Changing a nanobody's interface with a Janthinobacterium HNH endonuclease

The target was an HNH endonuclease from Janthinobacterium: MKNDASTRQPASQAPARLSKGDFVTALRKQLQDEGKAGKSSVDVRAATLHTDVGVYPARGHSMPTCCTVMYEEMQPGDEILLTPSGGKGPTLLVRYKLPR

The starting nanobody, numbered sequentially along its chain: QVQLVESGGGLVQAGGSLRLSCAASGFISNITMTAWYRQAPGKQRELVAAIISNGLTVYADFVKGRFTISRGNAKNTVYLQMNSLSVEDTAVYYCATSGFNDDDDDIDYWGQGTQVTVSS

A model of the two together, with the target as the first chain:
Amino acid sequence: MKNDASTRQPASQAPARLSKGDFVTALRKQLQDEGKAGKSSVDVRAATLHTDVGVYPARGHSMPTCCTVMYEEMQPGDEILLTPSGGKGPTLLVRYKLPR
Amino acid sequence: QVQLVESGGGLVQAGGSLRLSCAASGFISNITMTAWYRQAPGKQRELVAAIISNGLTVYADFVKGRFTISRGNAKNTVYLQMNSLSVEDTAVYYCATSGFNDDDDDIDYWGQGTQVTVSS
């Protein structure tokens, strides 16, 4: 009976932040799906990836995580099409060559 | 904590070369990438080059093969070899490292910058 909210939720019920793993999973799925559709590349914008993964109302601090995942997943042949001034931001646009 | 120190900047004639160094001191773990940025007076800071932990390198379009980013033997040093320099390359050059902490939060460290001045 008493393994309820007080035990499972000792702290605030703030909205969950998106994790590195959430962005890795979403990005890899998108690249796999587009590859299966026969495309030779896909352009991924950080703002779009962040929104597609986001839990509303998510904290805005997930954008650096999103961008760092996008950089980490690049391979030879991929291209950066647009870079935000600080290297991380919603305008980051990466062309991923397919298939992966 | 972590401190990044850039060196190798200075005055050089157009067509010349410089080699920038970024040395890290202190504890650094979970690095995803190290990058060089530059900022000229009145302009926004822009990515120049990056090297990812798996060795992949990335260059801004304006580099056009003139610059090469590399990792030093000690792994705590990253270099930017800059060849065929022109006046448009005059800027303060910054080194930055990005990665994830133990909680998978994104972290960044920035250096103080080194001045590169290319004279015609």

Every structure and outcome here reflects a computer model's view of the interface, not a measurement at the bench.

1. T32N + D108Q had a strongly unfavorable predicted effect on binding. In the starting binder, T32 in CDR1 rested against the target's T68 and E72, while D108 in CDR3 formed a salt bridge with target K88. Glutamine removed the charge that bridge needed, but the variant could not be placed reliably, so neither change could be singled out. The starting design remained the incumbent.

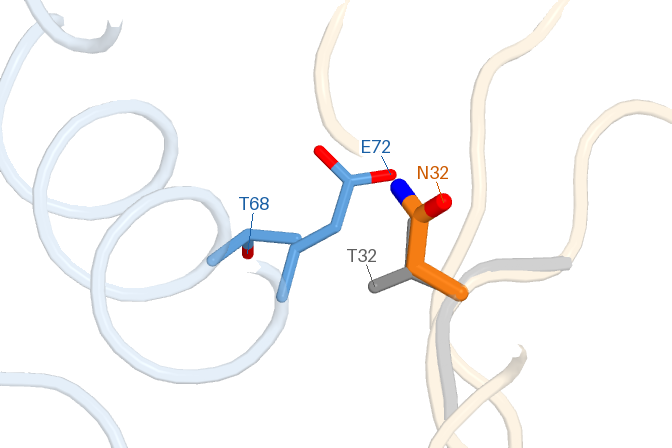
T32N overlaid on the starting pose near target T68 and E72, with the old side chain gray, the new one orange and target residues blue. Here and below, any dashes link polar atoms that lie close in one sampled model; the text goes by what most predictions agree on, which may be fewer bonds.

2. Per the model, L56R + V58L lowered affinity sharply. These CDR2 positions had supplied nonpolar packing, L56 against target M74, Q75 and P76, and V58 against target I80. A long, charged arginine may have suited that surface poorly, though there was no dependable pose to confirm it.

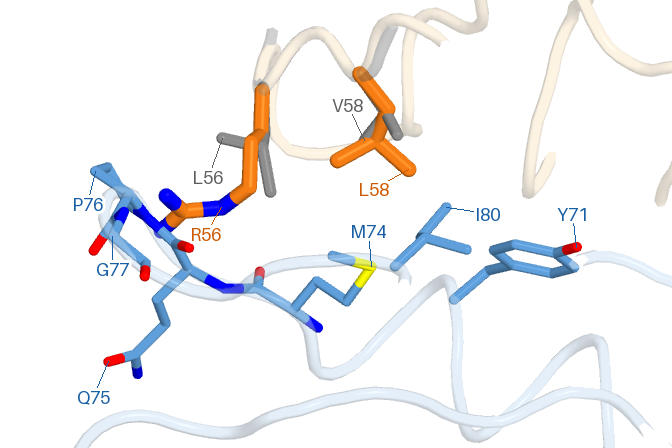
L56R + V58L overlaid on the earlier pose, with target Y71, M74, Q75, P76, G77 and I80.

3. Grafting T32S + D106E onto the incumbent improved its predicted grip. S32 gave up packing on target T68 but formed a hydrogen bond to E72. In CDR3, E106 kept the aspartate's contacts with target P64, T68 and K88, adding packing on T68 and hydrogen bonds to the side chain and backbone of T65. Glutamate's extra carbon plausibly helped it reach this helix. Elsewhere, binder V58 met target Y71 and binder L47 left target T83. Both changes were carried forward.

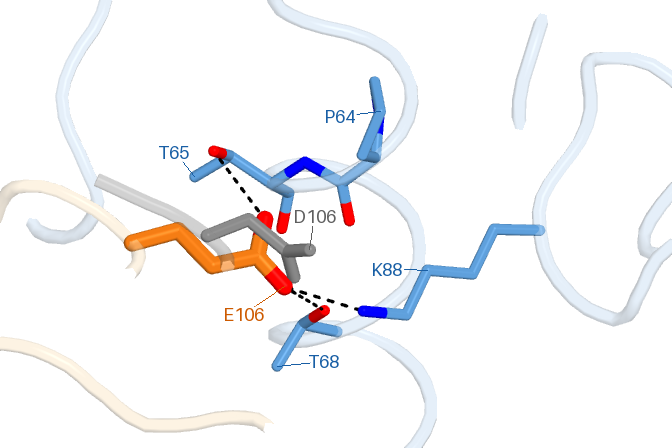
D106E beside target P64, T65, T68 and K88.

4. For S32N + E106Y, the computed effect on binding was very unfavorable. The changes replaced the serine bonded to target E72 and the glutamate bonded to target T65, T68 and K88. A tyrosine ring may have been too bulky there, but the model found no convincing arrangement, and asparagine at 32 had also been part of an earlier setback.

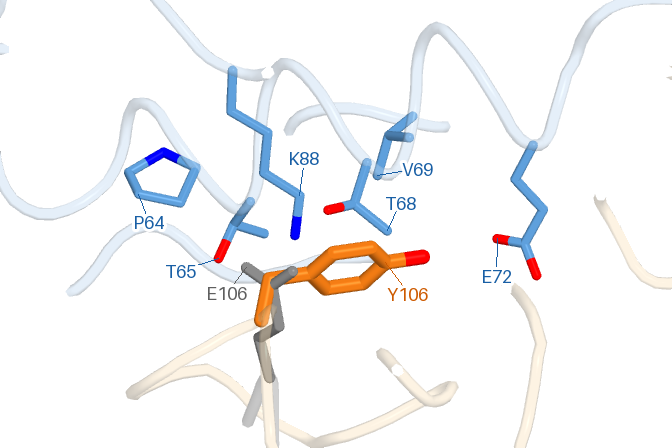
E106Y overlaid on the earlier pose, with target P64, T65, T68, V69, E72 and K88.

5. The model indicated that V58I + D104G boosted affinity. I58 presented a slightly larger hydrophobic side chain to the same target residues, Y71 and I80. In CDR3, packing between D104 and target K20 gave way to a hydrogen bond between their backbones, perhaps allowed by glycine's flexibility. Binder M33 also gained contact with target K88, and binder I52 and S53 with target E72, while L56 lost target Q75. This variant became the incumbent.

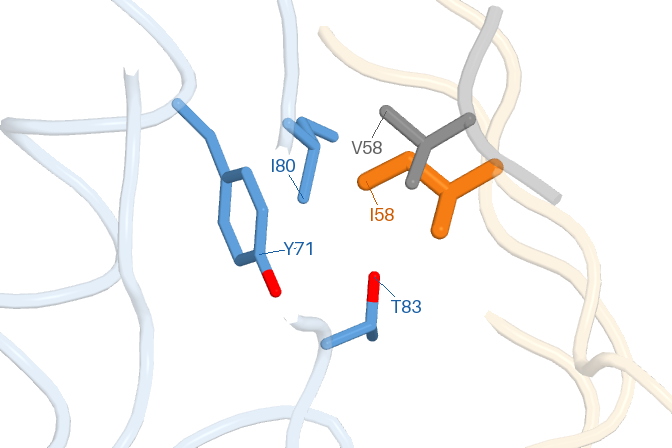
V58I beside target Y71, I80 and T83.

6. Adding D105K + D108L loosened the incumbent's modelled grip. Both CDR3 aspartates had only grazed the target, D105 at R17 and S19, and D108 at K88. K105 still brushed target R17, and L108 found no lasting partner. Removing negative charge near these basic residues may have mattered. Although binder Y37 gained contact with target G86, the hydrogen bonds from S32 to target E72 and from G104 to target K20 disappeared, as did M33's packing on target Y71.

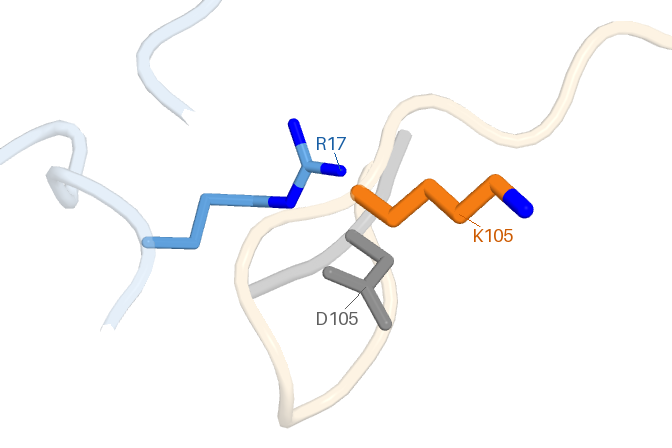
D105K near target R17, with the old binder overlaid on the new pose.

7. I52F + D105G was predicted to be highly unfavorable for binding. I52 in CDR2 had lain against target Y71 and E72, whereas phenylalanine kept only Y71. G105 lost the aspartate's faint contact with target R17 and S19. Binder Y37 again bonded to target G86, but S32 and N54 lost hydrogen bonds to target E72 and M74, and M33 came off target Y71. The larger ring may have displaced its neighbors, though it was not tested alone.

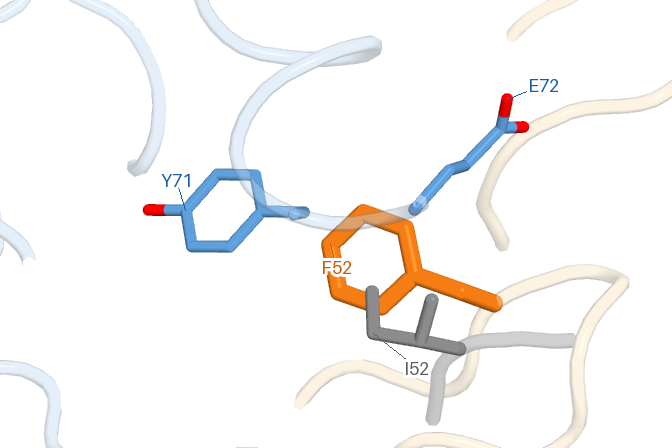
I52F beside target Y71 and E72.

8. According to the model, F100N + G104T greatly reduced affinity. F100 in CDR3 had spread its ring across target K20, T65 and T68, a surface that a small, polar asparagine would probably cover less well. Threonine might also have disturbed the backbone bond from 104 to target K20. With no trustworthy pose, both ideas remained inferences.

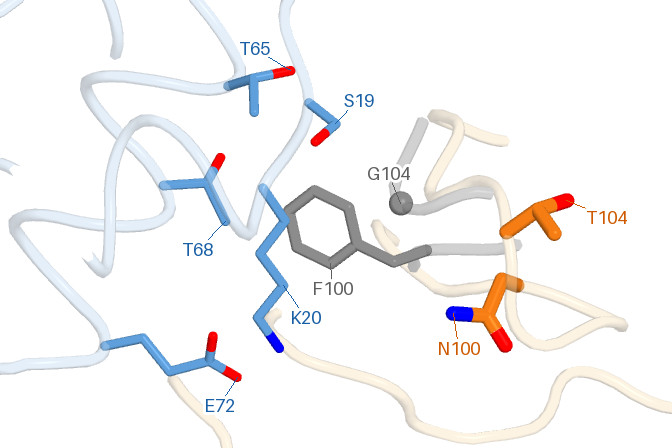
F100N + G104T overlaid on the earlier pose, with target S19, K20, T65, T68 and E72.

9. Putting I58L + E106D into the incumbent weakened its predicted hold. L58 still touched target Y71 and I80. D106 kept the salt bridge to target K88 and the hydrogen bond to T68, but bonded less extensively to T65. Other contacts shifted both ways: binder S53 and N54 lost hydrogen bonds, for example, while D108 gained a salt bridge to target K88. The contacts did not clearly explain the decline.

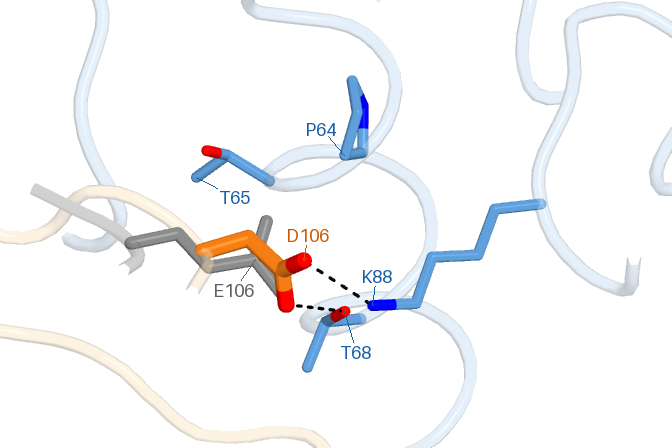
E106D beside target P64, T65, T68 and K88.

10. D103R + E106L had a favorable predicted effect on binding. Position 103 in CDR3 only skimmed target S19 before and after. L106 gave up glutamate's hydrogen bonds and salt bridge, and packed against target P64 and T68. Leucine may have suited the proline ring and threonine methyl group while avoiding the cost of burying a charge, though R103 could also have contributed. Binder I52 and S53 lost contacts with target E72, and N54 its bond to target Y71, yet this variant became the incumbent.

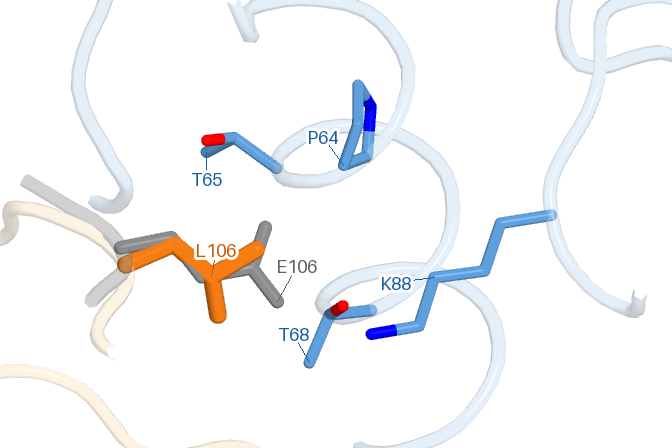
E106L beside target P64, T65, T68 and K88.

11. In the model, M33F + F100E cut affinity steeply. M33 in CDR1 had leaned on target Y71, and phenylalanine replaced its flexible chain with a rigid ring. Glutamate put a charge where F100 had covered target K20, T65 and T68. No reliable pose emerged, but the result was consistent with a need for the ring at 100.

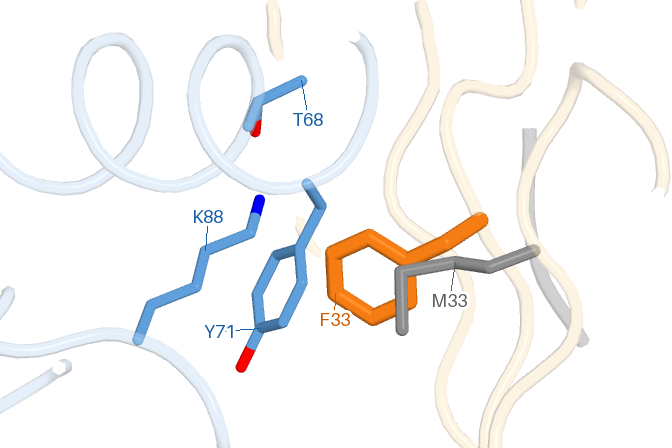
M33F with target T68, Y71 and K88.

12. Grafting I52A + F100T onto the incumbent greatly loosened its computed grip. Both changes shrank side chains that had packed on the target, I52 against Y71 and F100 against K20, T65 and T68. Lost hydrophobic surface was a plausible cause, although the model could not settle on a placement.

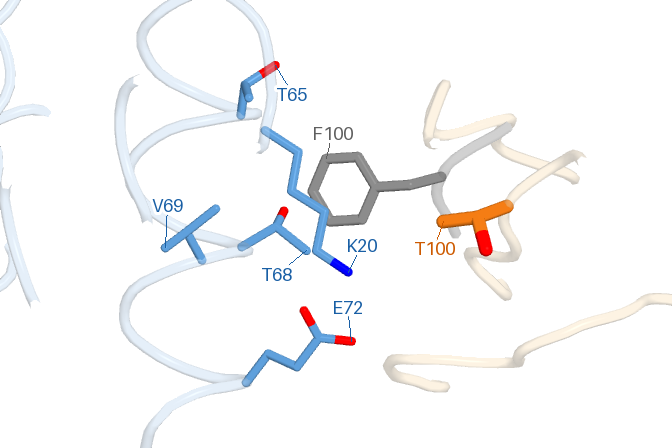
F100T overlaid on the earlier pose, with target K20, T65, T68, V69 and E72.

13. The expected effect of F100I + L106R on binding was strongly unfavorable. The binder adopted a different pose, in which I100 had no stable contact and R106 formed a salt bridge with target E79 instead of packing on P64 and T68. The new ion pair apparently did not make up for the original CDR3 packing.

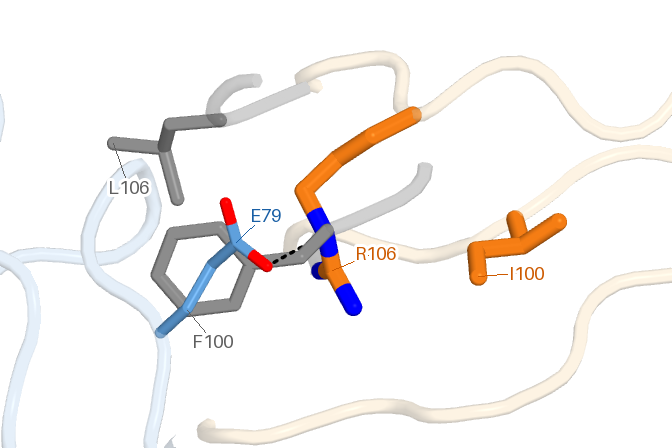
F100I + L106R with target E79, the old binder overlaid on the new pose.

14. Per the model, M33W + I58Y lowered affinity by a wide margin. W33 kept target Y71 and added K88, while Y58 kept target I80 but traded Y71 for T83. Binder Y37 also picked up target G86. These contacts offered no clear reason for so large a drop, though the bigger rings may have fitted poorly around target Y71.

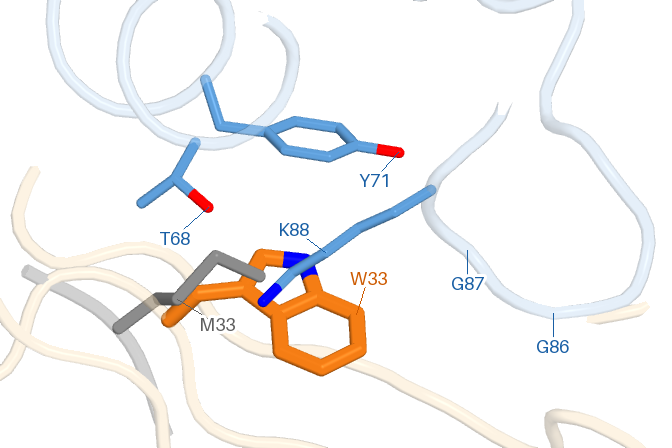
M33W beside target T68, Y71, G86, G87 and K88.

15. Introducing S32T + L106P left the incumbent's predicted grip much weaker. T32 packed on target T68 and E72 without serine's hydrogen bond. P106 lost leucine's packing on target P64 and T68 and merely grazed T65. The backbone bond from G104 to target K20 also vanished, suggesting that proline's rigidity had reshaped CDR3.

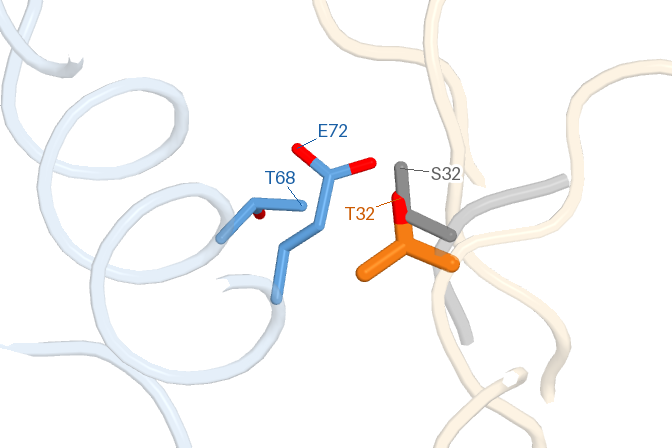
S32T beside target T68 and E72.

16. I52V + L106P had a very unfavorable modelled effect on binding. V52 preserved the contact with target Y71, but P106 again came away from target P64 and T68. Binder N54 gained a bond to the backbone of target E72, while S32 stopped packing on that residue. Proline was the likelier cause, since it had now fared badly alongside different conservative changes.

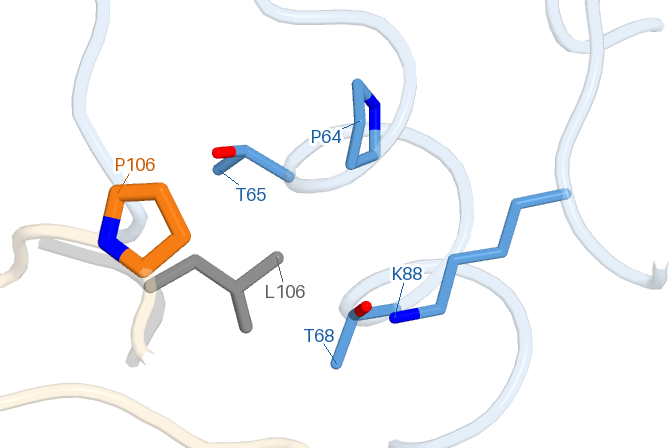
L106P beside target P64, T65, T68 and K88.

The best design was variant 10, which differed from the start by T32S + V58I + D103R + D104G + D106L. It was predicted to bind far better than the starting nanobody, with a confidently modelled interface.

Its sequence: QVQLVESGGGLVQAGGSLRLSCAASGFISNISMTAWYRQAPGKQRELVAAIISNGLTIYADFVKGRFTISRGNAKNTVYLQMNSLSVEDTAVYYCATSGFNDRGDLIDYWGQGTQVTVSS

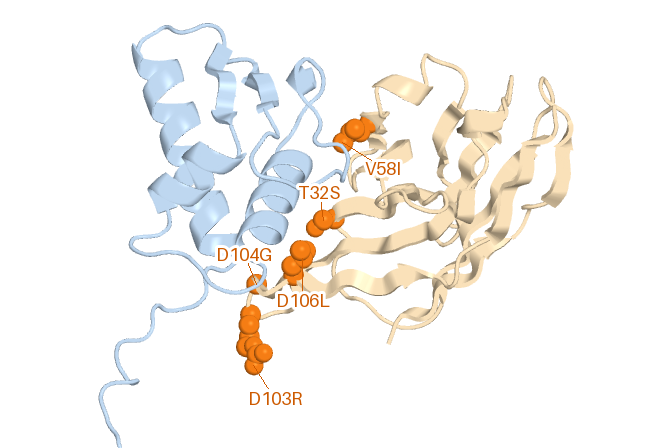
The final complex, with the target pale blue, the binder pale orange and side chains that differ from the start as orange spheres.

Against this target, the predictions favored a CDR3 with hydrophobic side chains on the helical surface: phenylalanine at 100 over target K20, T65 and T68, and leucine at 106 against target P64 and T68. They also favored medium-sized nonpolar residues on the neighboring patch, with binder M33, I52 and I58 around target Y71, I58 reaching target I80, and L56 on target M74.

The preferred design surrounded that packing with hydrogen bonds from small residues: S32 to target E72, N54 to the backbone of target M74, S98 to target K88, and G104 to the backbone of target K20. Framework residue L47 added a backbone bond to target S85.

The predictions disfavored variants that replaced F100, put aromatic rings at 33, 52 or 58, placed asparagine at 32 or arginine at 56, put proline, tyrosine or arginine at 106, or removed the aspartates at 105 or 108. Because changes always came in pairs, each single-position preference remained an inference, with the case for keeping F100 the most often repeated.